Engineer: The target is a DUF2524 family protein from Bacillaceae: MATRDSMERLITEIKEKIDTAKKELDETNRNGYDVDYDYTNAQTDLEQAEAEIEQMKLSANHQQREQLHRLHLQVSQVLNDMYLDEVDLNEYS

The starting nanobody, numbered sequentially along its chain, is: QLQLQESGPGLVKPSETLSLTCTVSGGSSSIDDYSWGWIRQPPGKGLEWIGHILPGGFAFYNPSLENRVTISVDTSKNQFSLKLSSVTAADTAVYYCARDQYDEDSGRRSWVRGQGTLVTVSS

The predicted pose of the binder on its target:
């Protein structure tokens, strides 16, 4: 079972990455097609976050797994929106 | 130049497993250098990201599908595959395979997709 401190640090860190990715995605949606290194880095950070969530689940208790699942859903939703945005951009070329 | 070709049955019965293969040809790069993904579009609806697999074999799946989906790579055949279990009529869609790519000048990531194949789930 994961320690409370390690779980809290992971959740806080990943929520910051989610917020950063949402800002990058929102900037792309307002400006049309303008993907750059900050967008790609934010996306890569969320992919890493998914791996970290899965690893932390191995040592999580029931309540912690529920928290991690909700976090996973947030990460995964932003990632899916970012991936779809990348496919739609190819269709405009 | 890269070509991606989806193949598999066009008709699948409810409760069975949908199985598709993407054959990768062309280009100068190894299948091990890229991420490979699957996307679908139900008739009259928008695109839905199914998932993708990294060069190291770690896969990311859409949470709405993750309990039913598996993506795998066969490097010896330059193919990757999708298996989606326990299908229903809601899984009827055009299915596309895809590879990631980067534009080094802009830092942009995008996905090149194949032409798609319609899979209908019907009894």
């Amino acid at each position: 079972m994961a320690t409370r401190d390690s779980m809290e640090r992971l959740i806080t860190e990943i929520k910051e990455k989610i917020d950063t990715a949402k800002k990058e995605l929102d900037e792309t949606n307002r400006n049309g097609y303008d993907v750059d290194y900050d967008y790609t880095n934010a996306q890569t950070d969320l992919e890493q976050a998914e791996a970290e969530i899965e690893q932390m689940k191995l040592s999580a208790n029931h309540q912690q797994r529920e928290q991690l699942h909700r976090l996973h859903l947030q990460v995964s939703q932003v990632l899916n929106d970012m991936y779809l945005d990348e496919v739609d951009l190819n269709e405009y070329s | 130049q890269l070509q991606l070709q989806e193949s598999g049955p066009g008709l699948v019965k409810p409760s069975e497993t949908l199985s598709l293969t993407c054959t990768v040809s062309g280009g100068s790069s190894s299948i091990d250098d890229y991420s490979w993904g699957w996307i679908r579009q139900p008739p009259g609806k928008g695109l839905e990201w199914i998932g993708h697999i990294l060069p190291g074999g770690f896969a990311f799946y859409n949470p709405s599908l993750e309990n039913r989906v598996t993506i795998s790579v066969d490097t010896s055949k330059n193919q990757f595959s999708l298996k989606l279990s326990s299908v229903t009529a809601a899984d009827t869609a055009v299915y596309y395979c895809a590879r990631d790519q980067y534009d080094e000048d802009s830092g942009r990531r995008s996905w090149v997709r194949g032409q798609g194949t319609l899979v209908t789930v019907s009894s």

Analyst: Every structure and binding outcome here is a prediction from a modeled interface, and none is measured.

Engineer: The first step is D100→R/W111→I, in the binder's CDR3. How does it fare?

Analyst: It ranks better, and both edits are kept. D100 has no steady partner, whereas arginine forms salt bridges with target E47 and E86, hydrogen-bonds to Q43 and rests against Y83. Binder I111 still touches target E86 but gives up tryptophan's hydrogen bond there and its packing on Y83 and V87. A positive charge between acidic residues plausibly outweighs that loss.

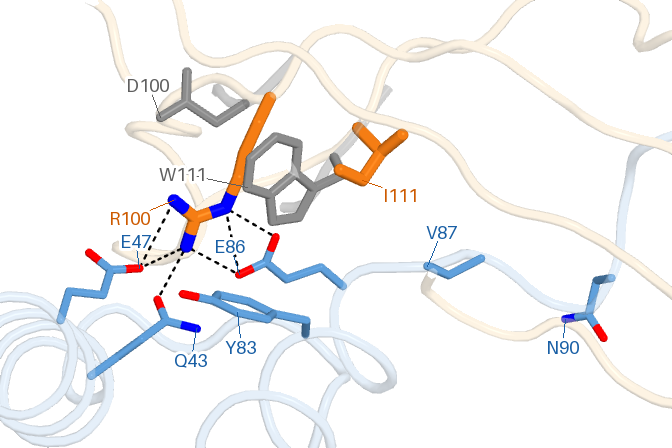
D100→R/W111→I near target Q43, E47, Y83 and E86, with old side chains gray, new ones orange and target residues blue. The close-ups each come from a single predicted structure, whose polar contacts are dashed; the description keeps to bonds found in a majority of the models.

Engineer: What about I31→D/G107→P?

Analyst: Computed binding goes up, so both carry forward. Binder position 31, in CDR1, has no steady contact either way. In CDR3, position 107 trades a backbone hydrogen bond to target T40 for packing against Y37. Proline may stiffen the loop in a useful shape, though neither edit is tested alone.

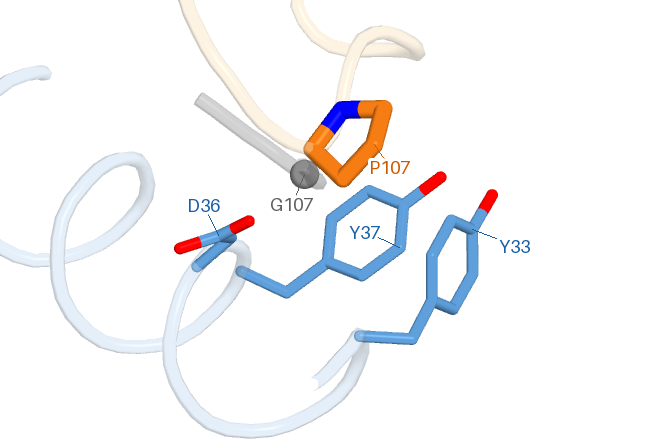
G107→P beside target Y33, D36 and Y37.

Engineer: How does F58→S/P107→G/S110→H compare?

Analyst: It ranks far worse and is dropped, with no reliable placement on the target. The edits remove the CDR2 ring lying across target E50, A51 and E54 and the proline against Y37, while binder S110 only grazes target N90 beforehand. Lost packing and a looser loop are both possible causes.

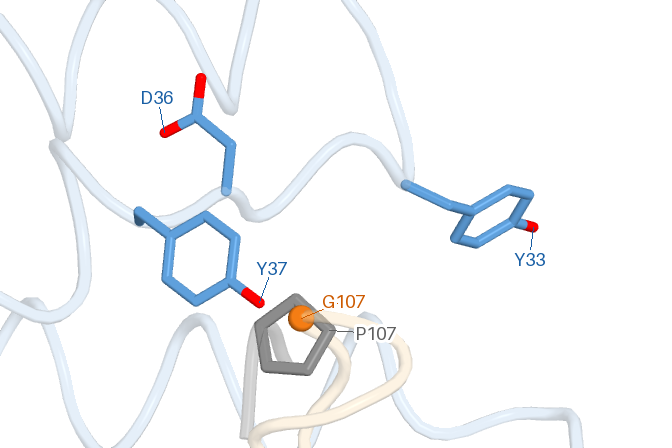
P107→G beside target Y33, D36 and Y37.

Engineer: And Q101→Y alone, in CDR3?

Analyst: Predicted affinity is much lower, so glutamine stays. Neither side chain holds a target contact. Elsewhere, the loop's backbone hydrogen bonds to target Y37 and N90 disappear, which hints at an indirect effect on its shape.

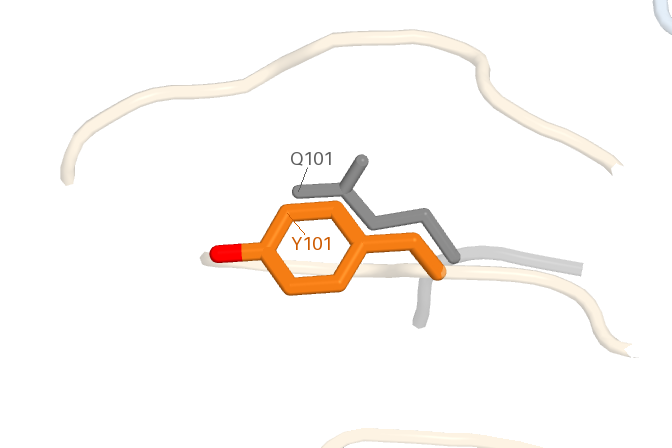
Q101→Y, with no target residue near enough to draw.

Engineer: What does R100→N/R109→S do?

Analyst: It is predicted to diminish binding greatly, and no dependable pose emerges. In the best design so far, which stands, R100 bridges target E47 and E86, while binder R109 hydrogen-bonds to target Q43 and T44. Short, neutral replacements probably lack the reach and charge for this acidic patch.

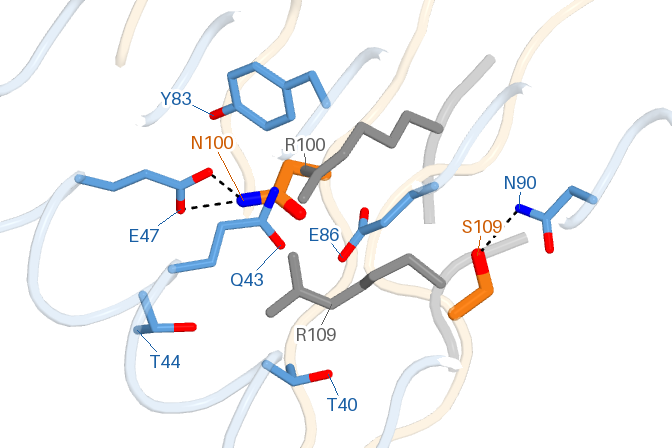
R100→N/R109→S with target Q43, T44, E47 and E86.

Engineer: Next is H52→V/F60→Y, in CDR2.

Analyst: Computed binding goes down sharply, the pose is uncertain, and neither is kept. Valine cannot reproduce histidine's hydrogen bond to target Y83. Tyrosine adds a hydroxyl to a ring that sits against target E47, E50 and L79, where space may be tight. Either edit could be responsible.

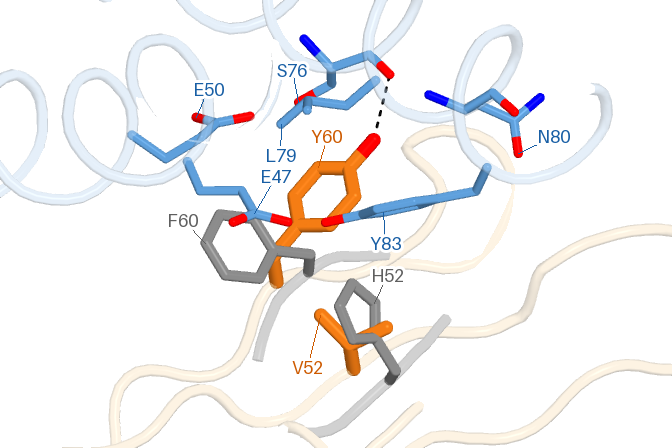
H52→V/F60→Y with target E47, E50, L79 and Y83.

Engineer: How about S30→N/R109→A/I111→W?

Analyst: This is predicted to stabilize the complex and becomes the best design so far. The restored tryptophan covers target E86, V87 and N90 as isoleucine does, adding a hydrogen bond to E86 and a backbone one to N90. Binder A109 loses arginine's bonds to target Q43 and T44 but keeps its backbone bond to N90. Binder N30, like the serine it replaces in CDR1, has no steady partner. Tryptophan is a likely contributor, but it isn't isolated.

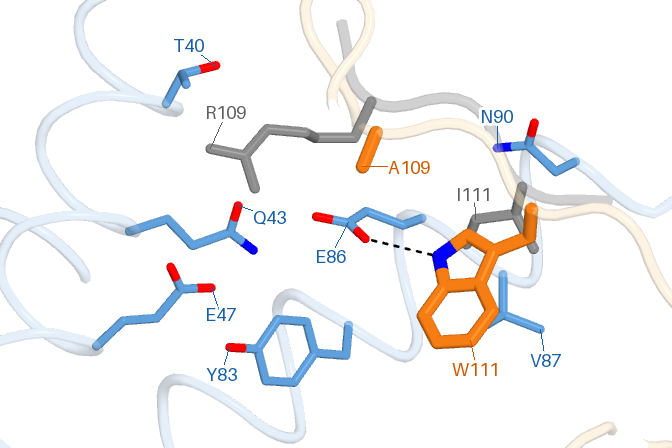
R109→A/I111→W with target Q43, E86, V87 and N90.

Engineer: What happens with Y102→F/A109→R/W111→F?

Analyst: It ranks worse and is set aside. Binder position 102 loses its packing on target T40, while the new arginine leans on E86. Binder F111 retains tryptophan's packing but has no ring NH to donate to target E86, which may be part of the cost.

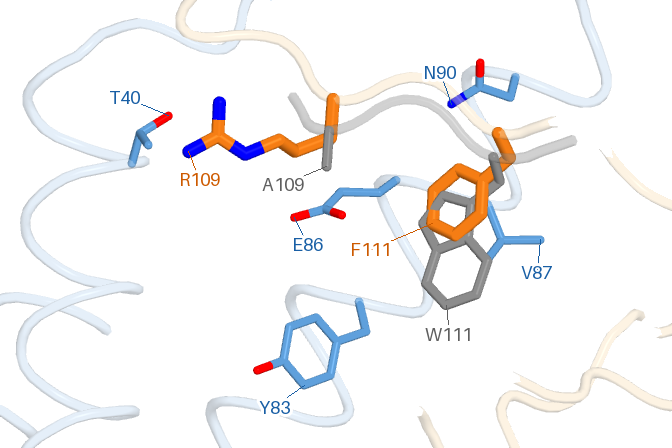
A109→R/W111→F near target E86, V87 and N90.

Engineer: And R100→K/R108→F?

Analyst: Predicted affinity is far lower, so both arginines stay. Lysine keeps the hydrogen bond to target Q43 but not the salt bridges to E47 and E86. Phenylalanine gives up binder R108's bonds to target T28 and D85 and settles on V35 and D36 as the whole pose shifts. Charge alone may not suffice at binder position 100, though the second edit clouds that reading.

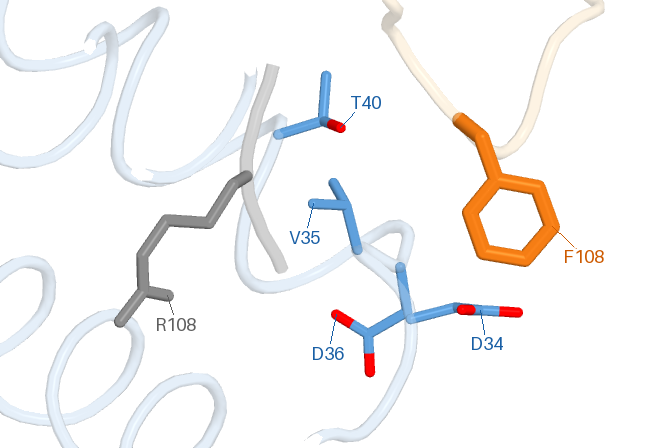
R108→F near target D34, V35, D36 and T40, with the old binder laid onto the new pose.

Engineer: Where does F58→Y/W111→S land?

Analyst: It ranks far worse and is discarded, without a trustworthy pose. Serine is too small to replace tryptophan over target E86, V87 and N90, and tyrosine adds a hydroxyl to the ring by E50, A51 and E54. Their effects can't be separated.

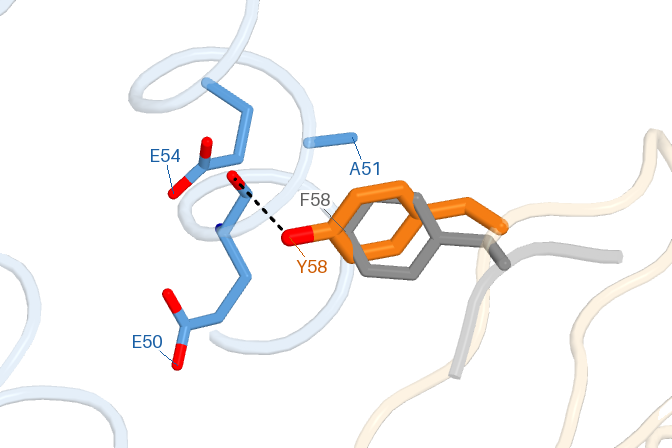
F58→Y beside target E50, A51 and E54.

Engineer: Q101→Y comes up again, now on the best design so far.

Analyst: Computed binding is about unchanged, and the edit isn't adopted. The position still has no steady contact, and binder R108 merely exchanges packing on target E86 for V35. The cost of this edit seems to depend on the surrounding binder sequence.

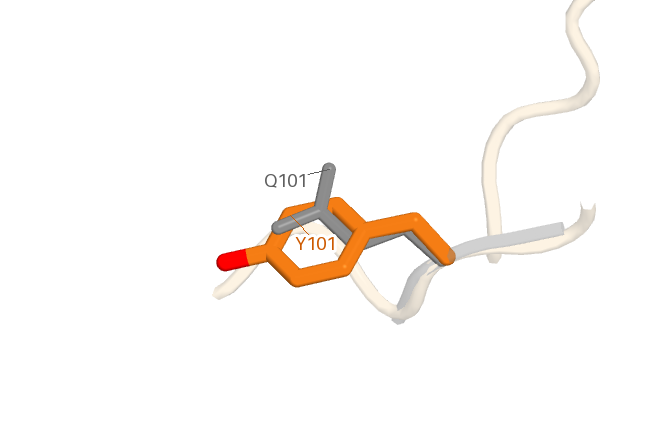
Q101→Y, with no target residue within drawing distance.

Engineer: What about F60→Y/R108→K?

Analyst: The pair is predicted to destabilize the complex severely and is rejected, with no convincing placement. Lysine keeps the charge but lacks arginine's broad, flat tip, which may matter for bonding to target T28 and D85 and lying against Y39. The added hydroxyl near target E47, E50 and L79 is again a suspect too.

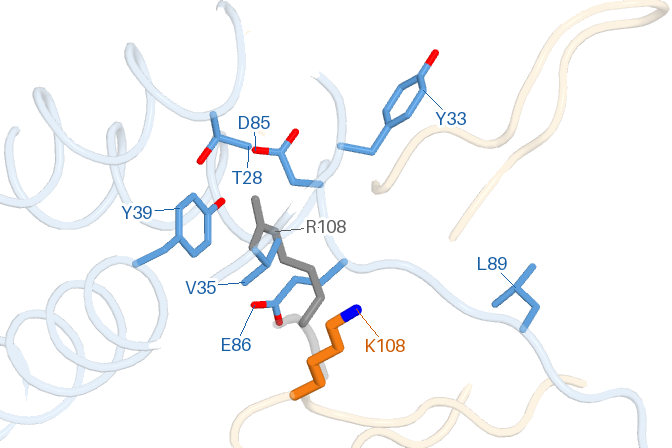
R108→K with target T28, Y39, D85 and L89.

Engineer: Then F58→S/R100→T/P107→G?

Analyst: Computed binding goes down steeply, and none carries forward. The pose is unresolved, but the edits remove the ring on target E50, A51 and E54, the charge between E47 and E86, and the proline whose backbone bonds to T40. Several parts of the interface probably weaken together.

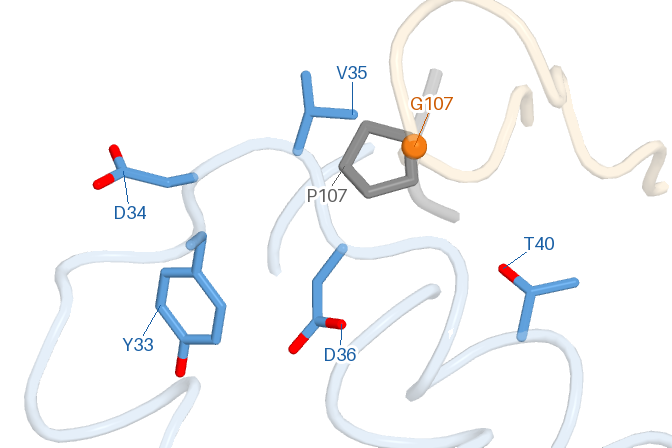
P107→G near target V35, D36 and T40, with the variant laid onto the earlier design's pose.

Engineer: How does A109→R/W111→F do with binder Y102 left in place?

Analyst: It ranks far worse and is dropped. Arginine gains packing on target E86, but phenylalanine loses tryptophan's hydrogen bonds to E86 and N90. Binder Y102 also slips off target T40. The contacts don't clearly explain why the setback is larger than when Y102→F is included.

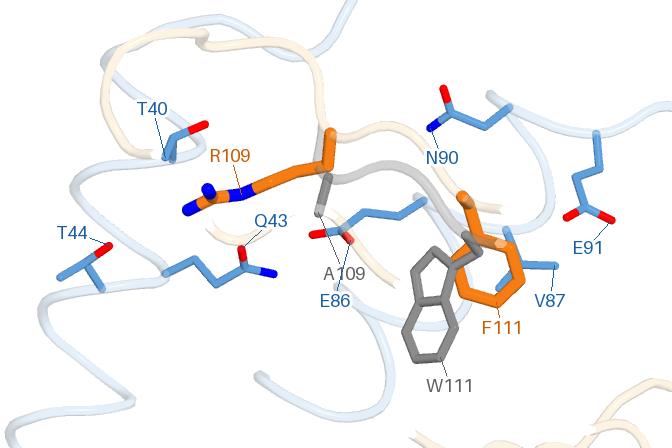
A109→R/W111→F with target T40, E86, V87 and N90.

Engineer: What is the result of R100→S/R108→K?

Analyst: Predicted affinity is much lower, with no reliable pose, so the arginines remain. Serine cannot form salt bridges with target E47 and E86, and lysine may fit less well among T28, Y39 and D85.

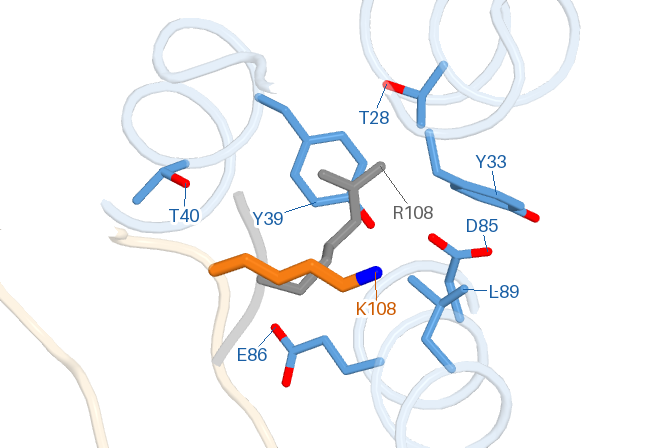
R108→K near target T28, Y39 and D85, with the variant laid onto the earlier design's pose.

Engineer: And D105→Q/W111→F?

Analyst: That is predicted to diminish binding strongly and isn't kept. Binder D105 only brushes target Y37, and glutamine finds no steady partner. Phenylalanine still rests on target E86 and V87 but loses the hydrogen bonds to E86 and N90. Every step with F111 so far fares poorly, though always alongside other edits.

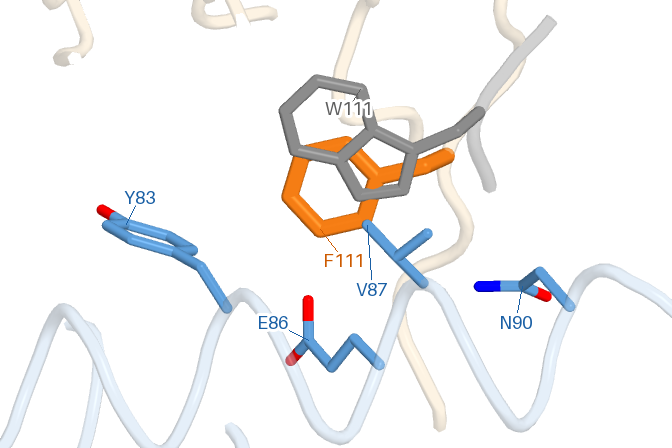
W111→F beside target Y83, E86, V87 and N90.

Engineer: Next, D105→F/R108→Y/S110→N.

Analyst: It ranks far worse, leaving the best design so far unchanged. Tyrosine preserves arginine's packing on target T28, Y39, E86 and L89, without the hydrogen bond to T28 or the salt bridge with D85. Binder positions 105 and 110 stay at the fringe. The framework also loses hydrogen bonds to target S76 and N80, so the damage may extend beyond the loop.

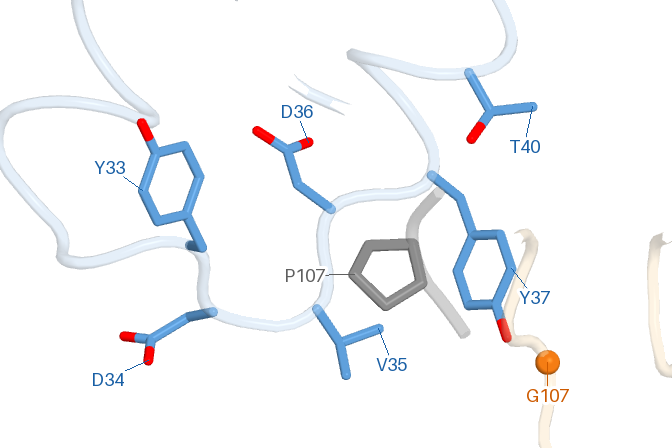
Engineer: And R100→L/P107→G, the step that comes just before that one?

Analyst: Computed binding goes down heavily there too, with no dependable pose, and neither edit is kept. Leucine offers no charge or side-chain hydrogen bond to target Q43, E47 and E86, and glycine may loosen the loop near T40.

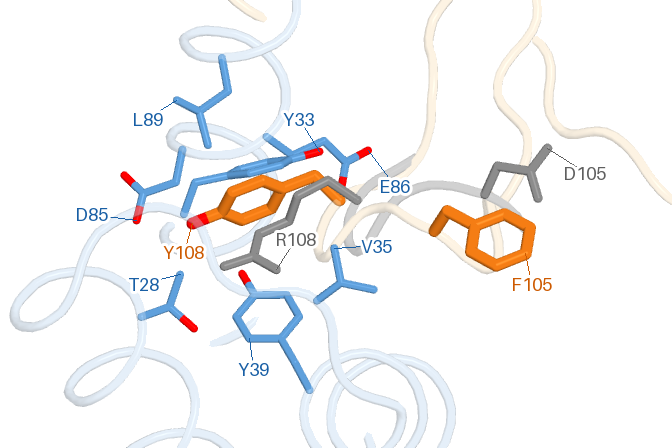
D105→F/R108→Y with target T28, V35, Y39 and D85, following P107→G near target V35, Y37 and T40, laid onto the earlier design's pose.

Engineer: What does Y34→E do, in CDR1?

Analyst: It is predicted to boost binding and is kept. Neither residue has a steady target contact. Elsewhere, binder L47, P107 and R108 gain packing on target E91, Y37 and V35 respectively, while R108 loses its bonds to target T28 and D85, so those appear dispensable. The benefit belongs to this edit, but the contacts don't explain it.

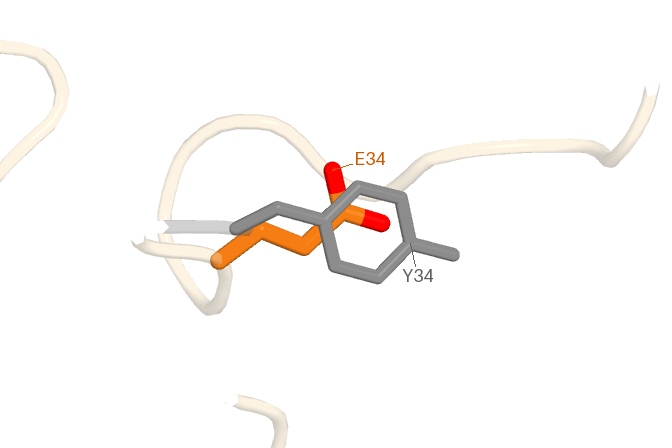
Y34→E, with no target residue close enough to draw.

Engineer: Which design is best overall?

Analyst: The one carrying S30→N/I31→D/Y34→E/D100→R/G107→P/R109→A, which ranks far better than the start and has a confidently predicted interface: QLQLQESGPGLVKPSETLSLTCTVSGGSSNDDDESWGWIRQPPGKGLEWIGHILPGGFAFYNPSLENRVTISVDTSKNQFSLKLSSVTAADTAVYYCARRQYDEDSPRASWVRGQGTLVTVSS

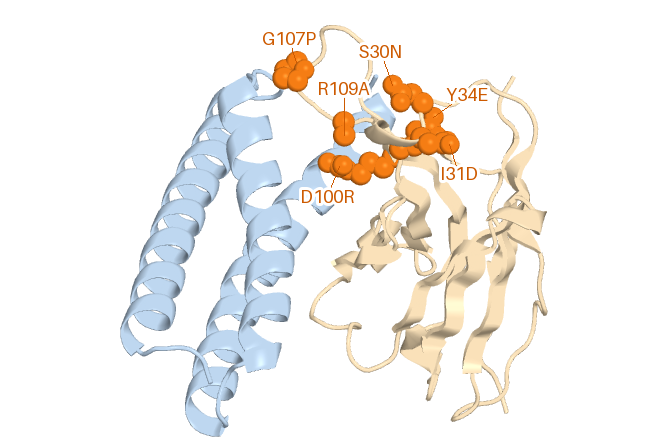
The whole final complex, with the target pale blue, the binder pale orange and side chains that differ from the start as orange spheres.

Engineer: So what does this target want from a binder?

Analyst: The predictions favor hydrogen-bond donors and broad packing surfaces against its acidic helices. In CDR3, that means arginine at 100 reaching target Q43, Y83 and E86, and tryptophan at 111 bonding to target E86 while covering V87. They also favor binder P107 against target V35 to Y37, binder R108 against target V35 and L89, and binder Y102 at target T40 and Q43. Alanine suffices at binder position 109.

In CDR2, they favor phenylalanine at 58, over target E50, A51 and E54, and at 60, over target E47, E50 and L79. The binder's framework extends the interface, with W49, N62 and P63 around target N80.

They disfavor designs that replace the binder's arginines at 100 or 108, even with lysine, put phenylalanine or serine at 111, return 107 to glycine, or alter the CDR2 phenylalanines. Those lessons come from combined edits, so each position's share remains an inference.